Mutating a nanobody against a putative pre-16S rRNA nuclease

The target is a putative pre-16S rRNA nuclease from Verrucomicrobiae, or possibly one domain of it: MNALGIDHGDKRMGIAGGDALGMMAHPLEMILAKPFENFLKRLEEILAERQVEQIVVGMPRNMDGSFGPQAVKVQEFVALLEKSVTVPVRTWDERLTSVAAERALREAGINAKDAKAKVDASAAAVMLQGYLDSLSM

The starting binder is a nanobody: QVQLVESGGGLVQPGGSLRLSCVDSRSFSGAFVMNWYRQAPGKERELVAALIVALGTLYADSVKGRFTISRDNAKNTVYLQMRDLKPEDTAVYYCNLVSLRPGAPSPWGQGTQVTVSS

Predicted structure:
Amino acid sequence: MNALGIDHGDKRMGIAGGDALGMMAHPLEMILAKPFENFLKRLEEILAERQVEQIVVGMPRNMDGSFGPQAVKVQEFVALLEKSVTVPVRTWDERLTSVAAERALREAGINAKDAKAKVDASAAAVMLQGYLDSLSM
Amino acid sequence: QVQLVESGGGLVQPGGSLRLSCVDSRSFSGAFVMNWYRQAPGKERELVAALIVALGTLYADSVKGRFTISRDNAKNTVYLQMRDLKPEDTAVYYCNLVSLRPGAPSPWGQGTQVTVSS
């Protein structure tokens, strides 16, 4: 399964891809969320280059597992994306967030600039890895 | 209450091996970075190895090729396999978890002493 993970953000979208066997997720890049047409153009290039068969968008949750206002934004993004691309789109539980991951990397001694860059790509990879693991169950 | 318990330290000759364990009594749910630090007498605590979910592993230059961090999900345990130990590896080793929960710092473990002497 060639799956692509998207971590939705107001300013930036984190992109992750699977390996050739569909077992391990890896961060790919960060794409600016606005304007949407520029994001979509870059996304379509990635979909073609990697022959992506499915898009998985992280669905955010509060720490207690409940859905909040960010879930509405993601649902709207998913709806727009489904109209815009031909590859199937689905959502997946996102308990890892870019904010929490940035903090965690900084606490691990990674400087603030590098932590921010890693987290944007890492958040999508972490979410996608959880999805890929669920397929082998 | 999360409680980390380090174990596996001891006295070992140069060139020897030890495997440190870090056990979380509740589980590693929500852990994003699982770290090993060490602190030698008179020195600041330094990062030795990190296992970062979906990003992989990271090692201090002084231990690359000799130390390996790994995880056993079934046992809720993080390991630090240390090989080719040197006197400069003598320190108290600490396990630490950095979680994704907002505003909740990960507690330090109690530490385990590693002594490498002839």

The site is largely helical, spanning target residues Leu96 to Ala108 and Lys118 to Ser136, with the loop around Met23 and Met24 alongside. Nanobody residues are numbered sequentially, without an antibody scheme. All structures and binding effects here are inferred by computation, not observed. Each mutant is compared with its parent, the best design up to that point.

The first mutation, F32S, removes an aromatic ring from CDR1. The starting nanobody cannot be placed reliably on the target, so Phe32 has no known partner. When F32S is introduced, the predicted complex is weaker. Its position is still uncertain, leaving no contacts to explain the loss.

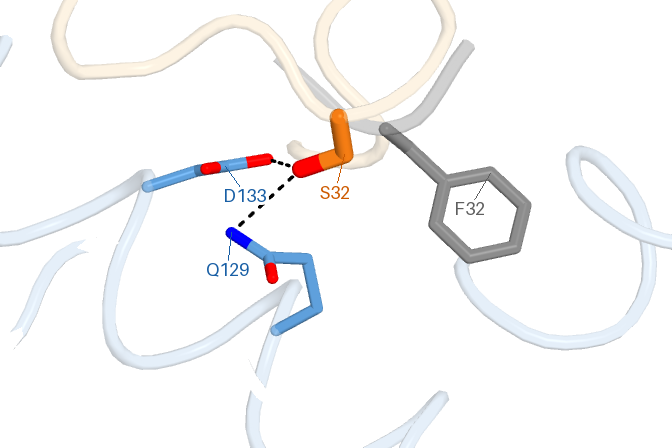
F32S near target Gln129 and Asp133, parent overlaid on mutant, with the old side chain gray, the new one orange and target residues blue. These views use one predicted model apiece and draw its polar contacts as dashes; only those that persist from model to model count as bonds in the text.

A54W enlarges a CDR2 residue whose contacts are likewise unknown. Predicted binding goes down. No dependable binding mode emerges, and the parent stays.

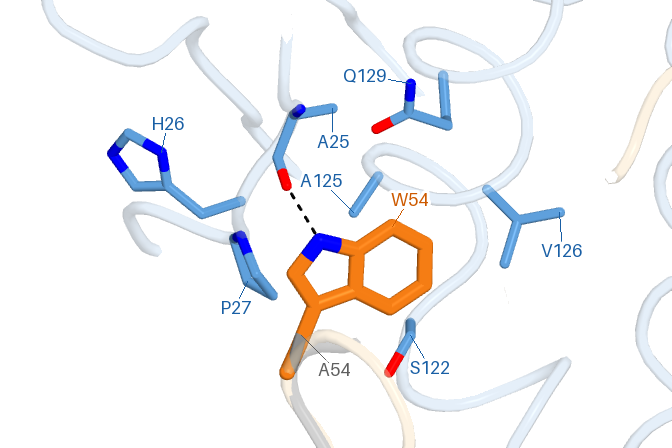
A54W near target Pro27, Ala125 and Gln129, parent overlaid on mutant.

F32K and L55G replace two hydrophobic residues, neither with an assigned partner. In the model, the pair seems to hurt binding. The complex remains undefined, and neither mutation can be singled out.

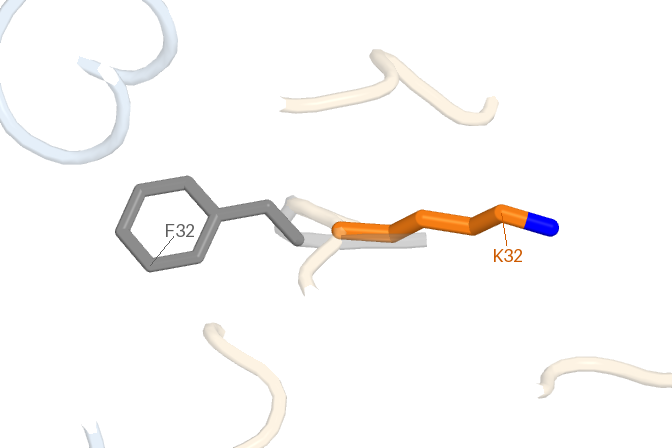
F32K, parent overlaid on mutant, with no target residue near enough to draw.

G30S adds a small polar side chain to CDR1, while R101A removes a charge from CDR3, both at positions without known contacts. With these mutations, predicted affinity stays about where it was. The placement is still unreliable, and neither is kept.

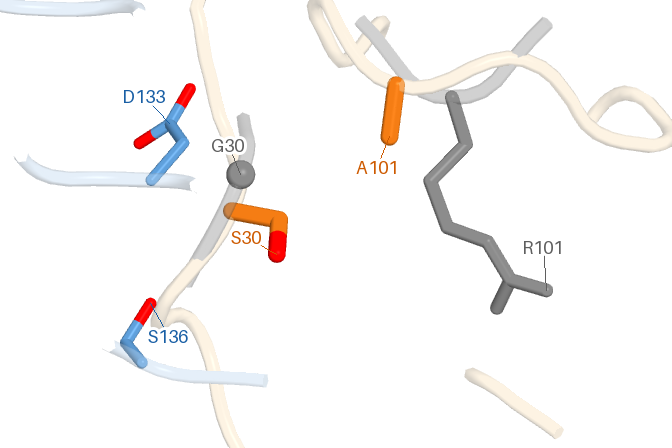
G30S and R101A with target Asp133 and Ser136, parent overlaid on mutant.

G30W puts a large ring at that same CDR1 position, and L58V shortens a CDR2 residue, also without a known partner. For this mutant, the interface is predicted to bind better. The nanobody now settles on the target, with Trp30 against target Ser136 and Val58 grazing target Ile110. The indole may supply an anchoring surface that glycine lacks, though the two effects cannot be separated. This mutant becomes the parent.

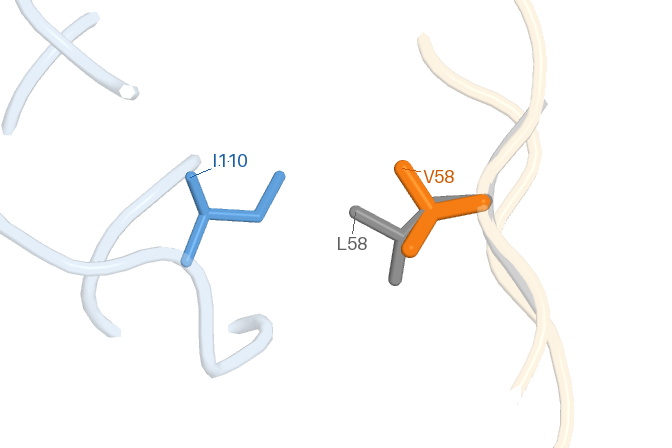
L58V beside target Ile110, parent overlaid on mutant.

V33I lengthens a CDR1 side chain that rests on target Ala104 and Ala108. Under this mutation, predicted affinity moves downward. The defined placement is lost, perhaps because valine already lies so close to the helix that an added carbon crowds it. Val33 stays.

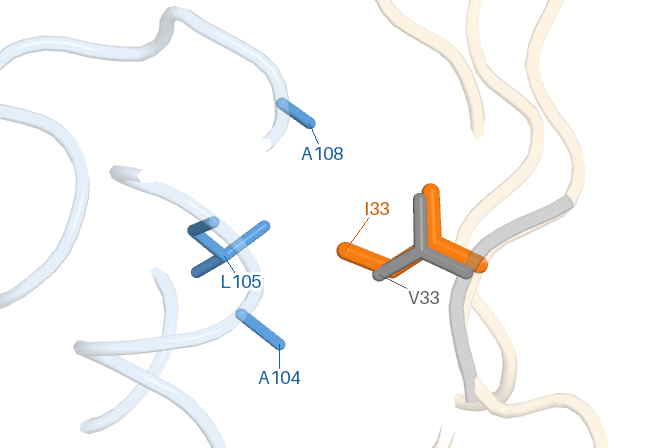
V33I beside target Ala104, Leu105 and Ala108.

R101A is next made alone, in a parent whose Arg101 lies against target Met137. When it is introduced, the modelled complex is weaker and no longer has a reliable arrangement. The long arginine side chain may help steady this parent, and it is retained.

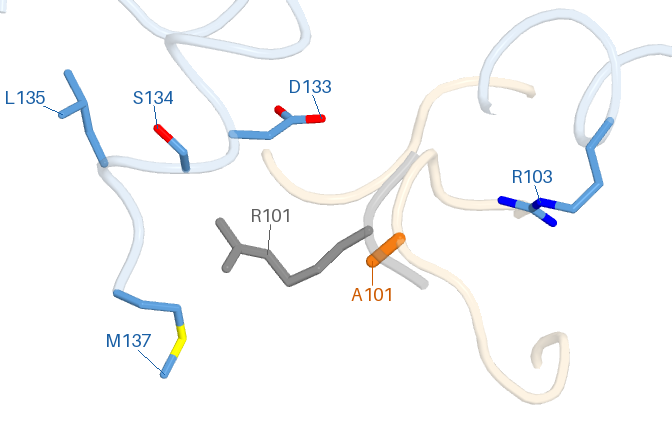
R101A near target Asp133, Ser134 and Met137.

V58F and R101P alter the residue grazing target Ile110 and the one touching target Met137. Predicted binding stays roughly put. Phe58 packs more fully on Ile110, while Pro101 only brushes target Ala100. Binder Leu47, Leu55 and Pro102 gain contacts with target Gly109, Lys118 and Arg103, respectively. These gains may merely offset the lost Met137 contact, and the parent is unchanged.

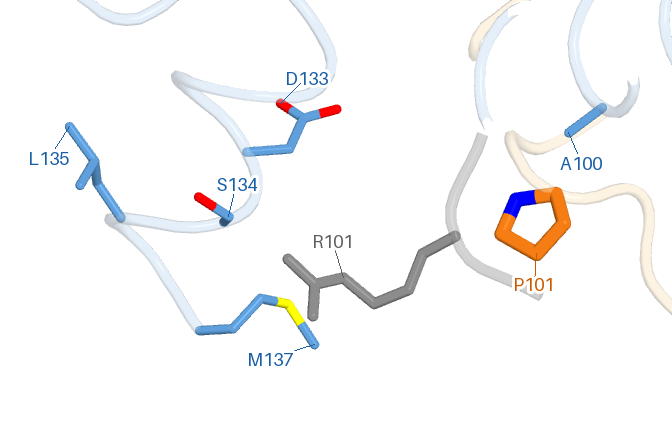
R101P with target Ala100, Asp133 and Met137.

F32G is now combined with R101A, removing the ring that covers target Ala101 and Ala104 along with the arginine on Met137. The combination seems to help binding in the model, and it becomes the parent. The nanobody shifts: the backbone of Gly32 hydrogen-bonds to target Asp133, and binder Ala101 packs on Asp133 and Ser134. Binder Ile52 gains contact with target Ala104 as Val98 loses it, Leu47 reaches target Ala108, and the Ala54 backbone bonds to target Ser122. Since R101A alone was unfavorable, F32G makes the difference in this background, probably by letting the loop approach Asp133.

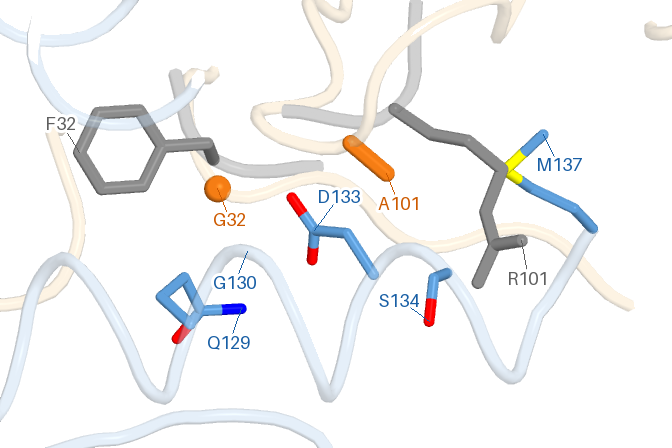
F32G and R101A near target Gln129, Asp133 and Ser134, parent overlaid on mutant.

W30S and A101R follow. Trp30 packs on target Met23 and Asp133 and makes a backbone hydrogen bond to Ser136, while binder Ala101 sits against Asp133 and Ser134. With these mutations, predicted affinity falls steeply, and the nanobody has no settled position. Losing the indole or crowding position 101 could each be responsible, and both mutations are dropped.

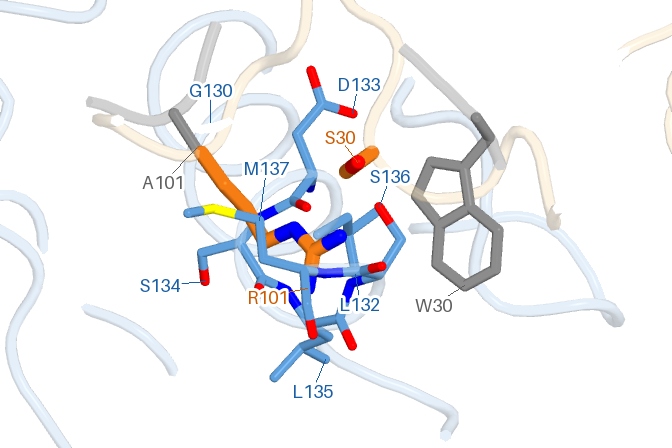
W30S and A101R near target Asp133, Ser136 and Met137, mutant overlaid on the parent complex.

G32Y and A54T enlarge residues whose backbones bond to target Asp133 and Ser122, respectively; Ala54 also touches target Ala125. For this mutant, the interface is predicted to bind far worse, and no reliable complex remains. Added bulk plausibly holds one or both backbones away from their partners. The parent stands.

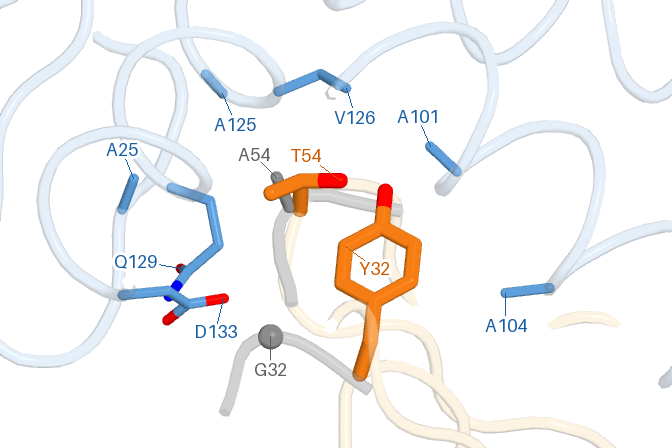
G32Y and A54T among target Ala125, Gln129 and Asp133.

F28K replaces a CDR1 ring lying on target Ser136 with a flexible, charged side chain. Under this mutation, predicted affinity moves upward. Lys28 hardly reaches Ser136, but Trp30 gains packing on target Leu132, while framework Asn73 loses its contact with target Met24. The benefit may be indirect, with the loop seating Trp30 better. Lys28 is carried forward.

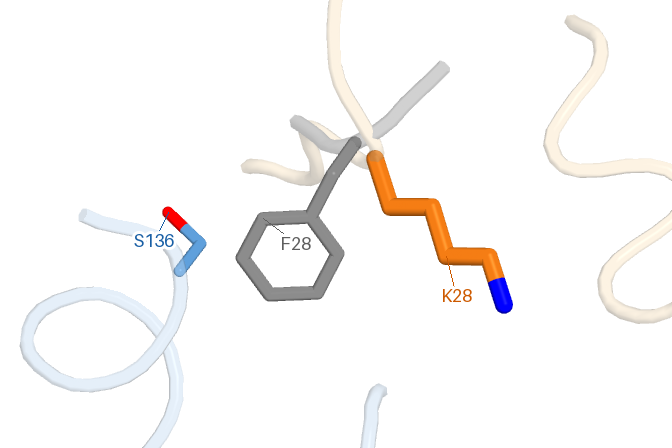
F28K beside target Ser136.

A101R alone changes the alanine packed against target Asp133 and Ser134. When it is introduced, the predicted complex is far weaker and loses its defined arrangement. Arginine was preferable while Phe32 was present, so the shifted nanobody apparently leaves too little room for it, despite the nearby negative charge. Alanine stays. This result also means that the earlier W30S and A101R mutant cannot establish the value of Trp30.

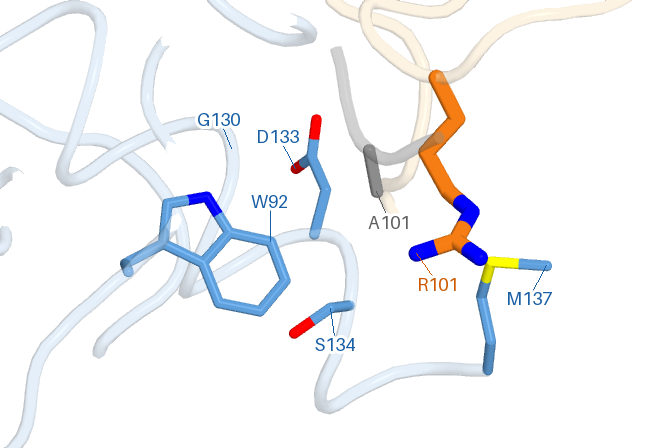
A101R near target Trp92, Asp133 and Ser134.

L55Y alters a CDR2 leucine nestled among target Leu105, Lys118, Val119 and Val126. Predicted binding goes down sharply. Tyr55 keeps Leu105 and Lys118 and reaches Ile110, but leaves both valines. Farther away, Trp30 loses its packing on target Met24 and its hydrogen bonds to the Met23 and Leu132 backbones. The long, flat ring probably fits this aliphatic hollow poorly and displaces the nanobody. Leu55 is retained.

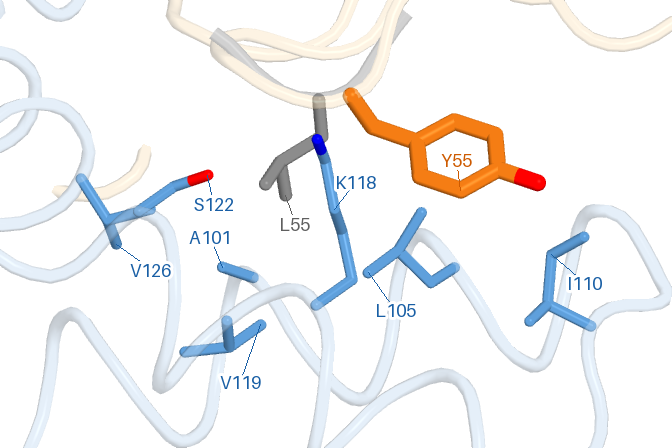
L55Y among target Leu105, Ile110, Lys118, Val119 and Val126.

S29F places a ring on a CDR1 residue with no persistent target contact. In the model, it seems to help binding greatly, and it is kept. Phe29 only skims target Ser136, so the contacts do not explain a gain this large.

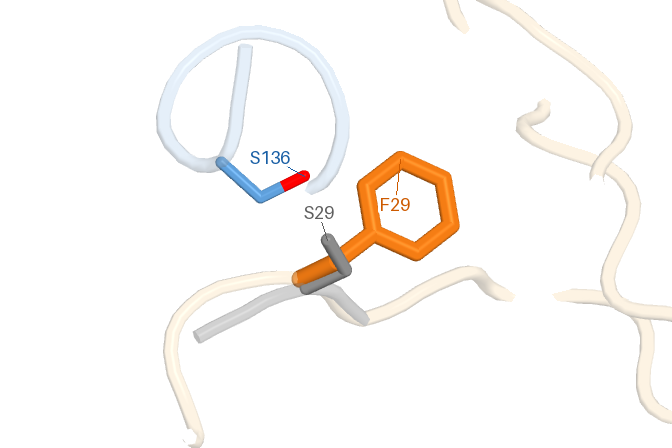
S29F beside target Ser136.

This last mutant is the best overall, carrying F28K, S29F, G30W, F32G, L58V and R101A. It has a well-defined modelled interface and is predicted to bind far better than the starting nanobody: QVQLVESGGGLVQPGGSLRLSCVDSRSKFWAGVMNWYRQAPGKERELVAALIVALGTVYADSVKGRFTISRDNAKNTVYLQMRDLKPEDTAVYYCNLVSLAPGAPSPWGQGTQVTVSS

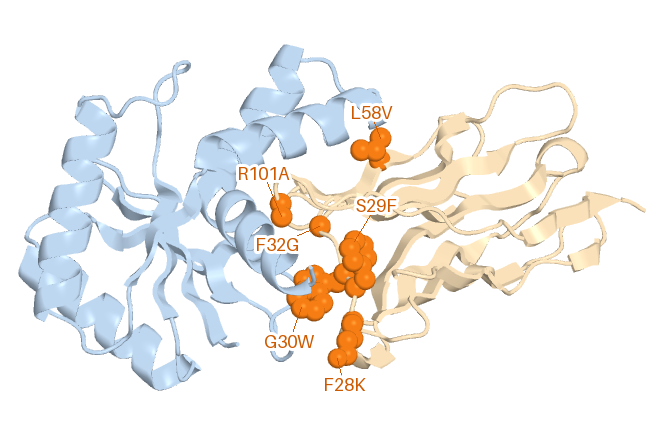
The final complex, target pale blue and nanobody pale orange, with side chains that differ from the start as orange spheres.

For this target, the predictions favor hydrophobic side chains on either side of a close backbone approach. On one side, binder Trp30 packs among target Met23, Met24, Leu132, Leu135 and Ser136 and hydrogen-bonds to the target backbone, with binder Met34, Val53 and Arg71 also covering Met24. On the other, Leu55 fills the hollow formed by target Leu105, Lys118, Val119 and Val126, while Val33, Leu47, Ile52 and Val58 cover the stretch from target Ala104 to Ile110. In CDR3, Leu100 rests on target Ala100, Ala101 and Gln129, and Pro102 on Trp92 and Leu96.

The close approach appears to need small residues: glycine at binder position 32 and, with it, alanine at 101, next to target Asp133, which bonds to the Gly32 and Leu100 backbones. Alanine also suits position 54, whose backbone bonds to target Ser122. At the edge, the predictions favor Lys28 and Phe29, although both hardly touch the target. They disfavor isoleucine at 33, tyrosine at 55, arginine at 101 once Gly32 is present, and added bulk at 32 and 54 together.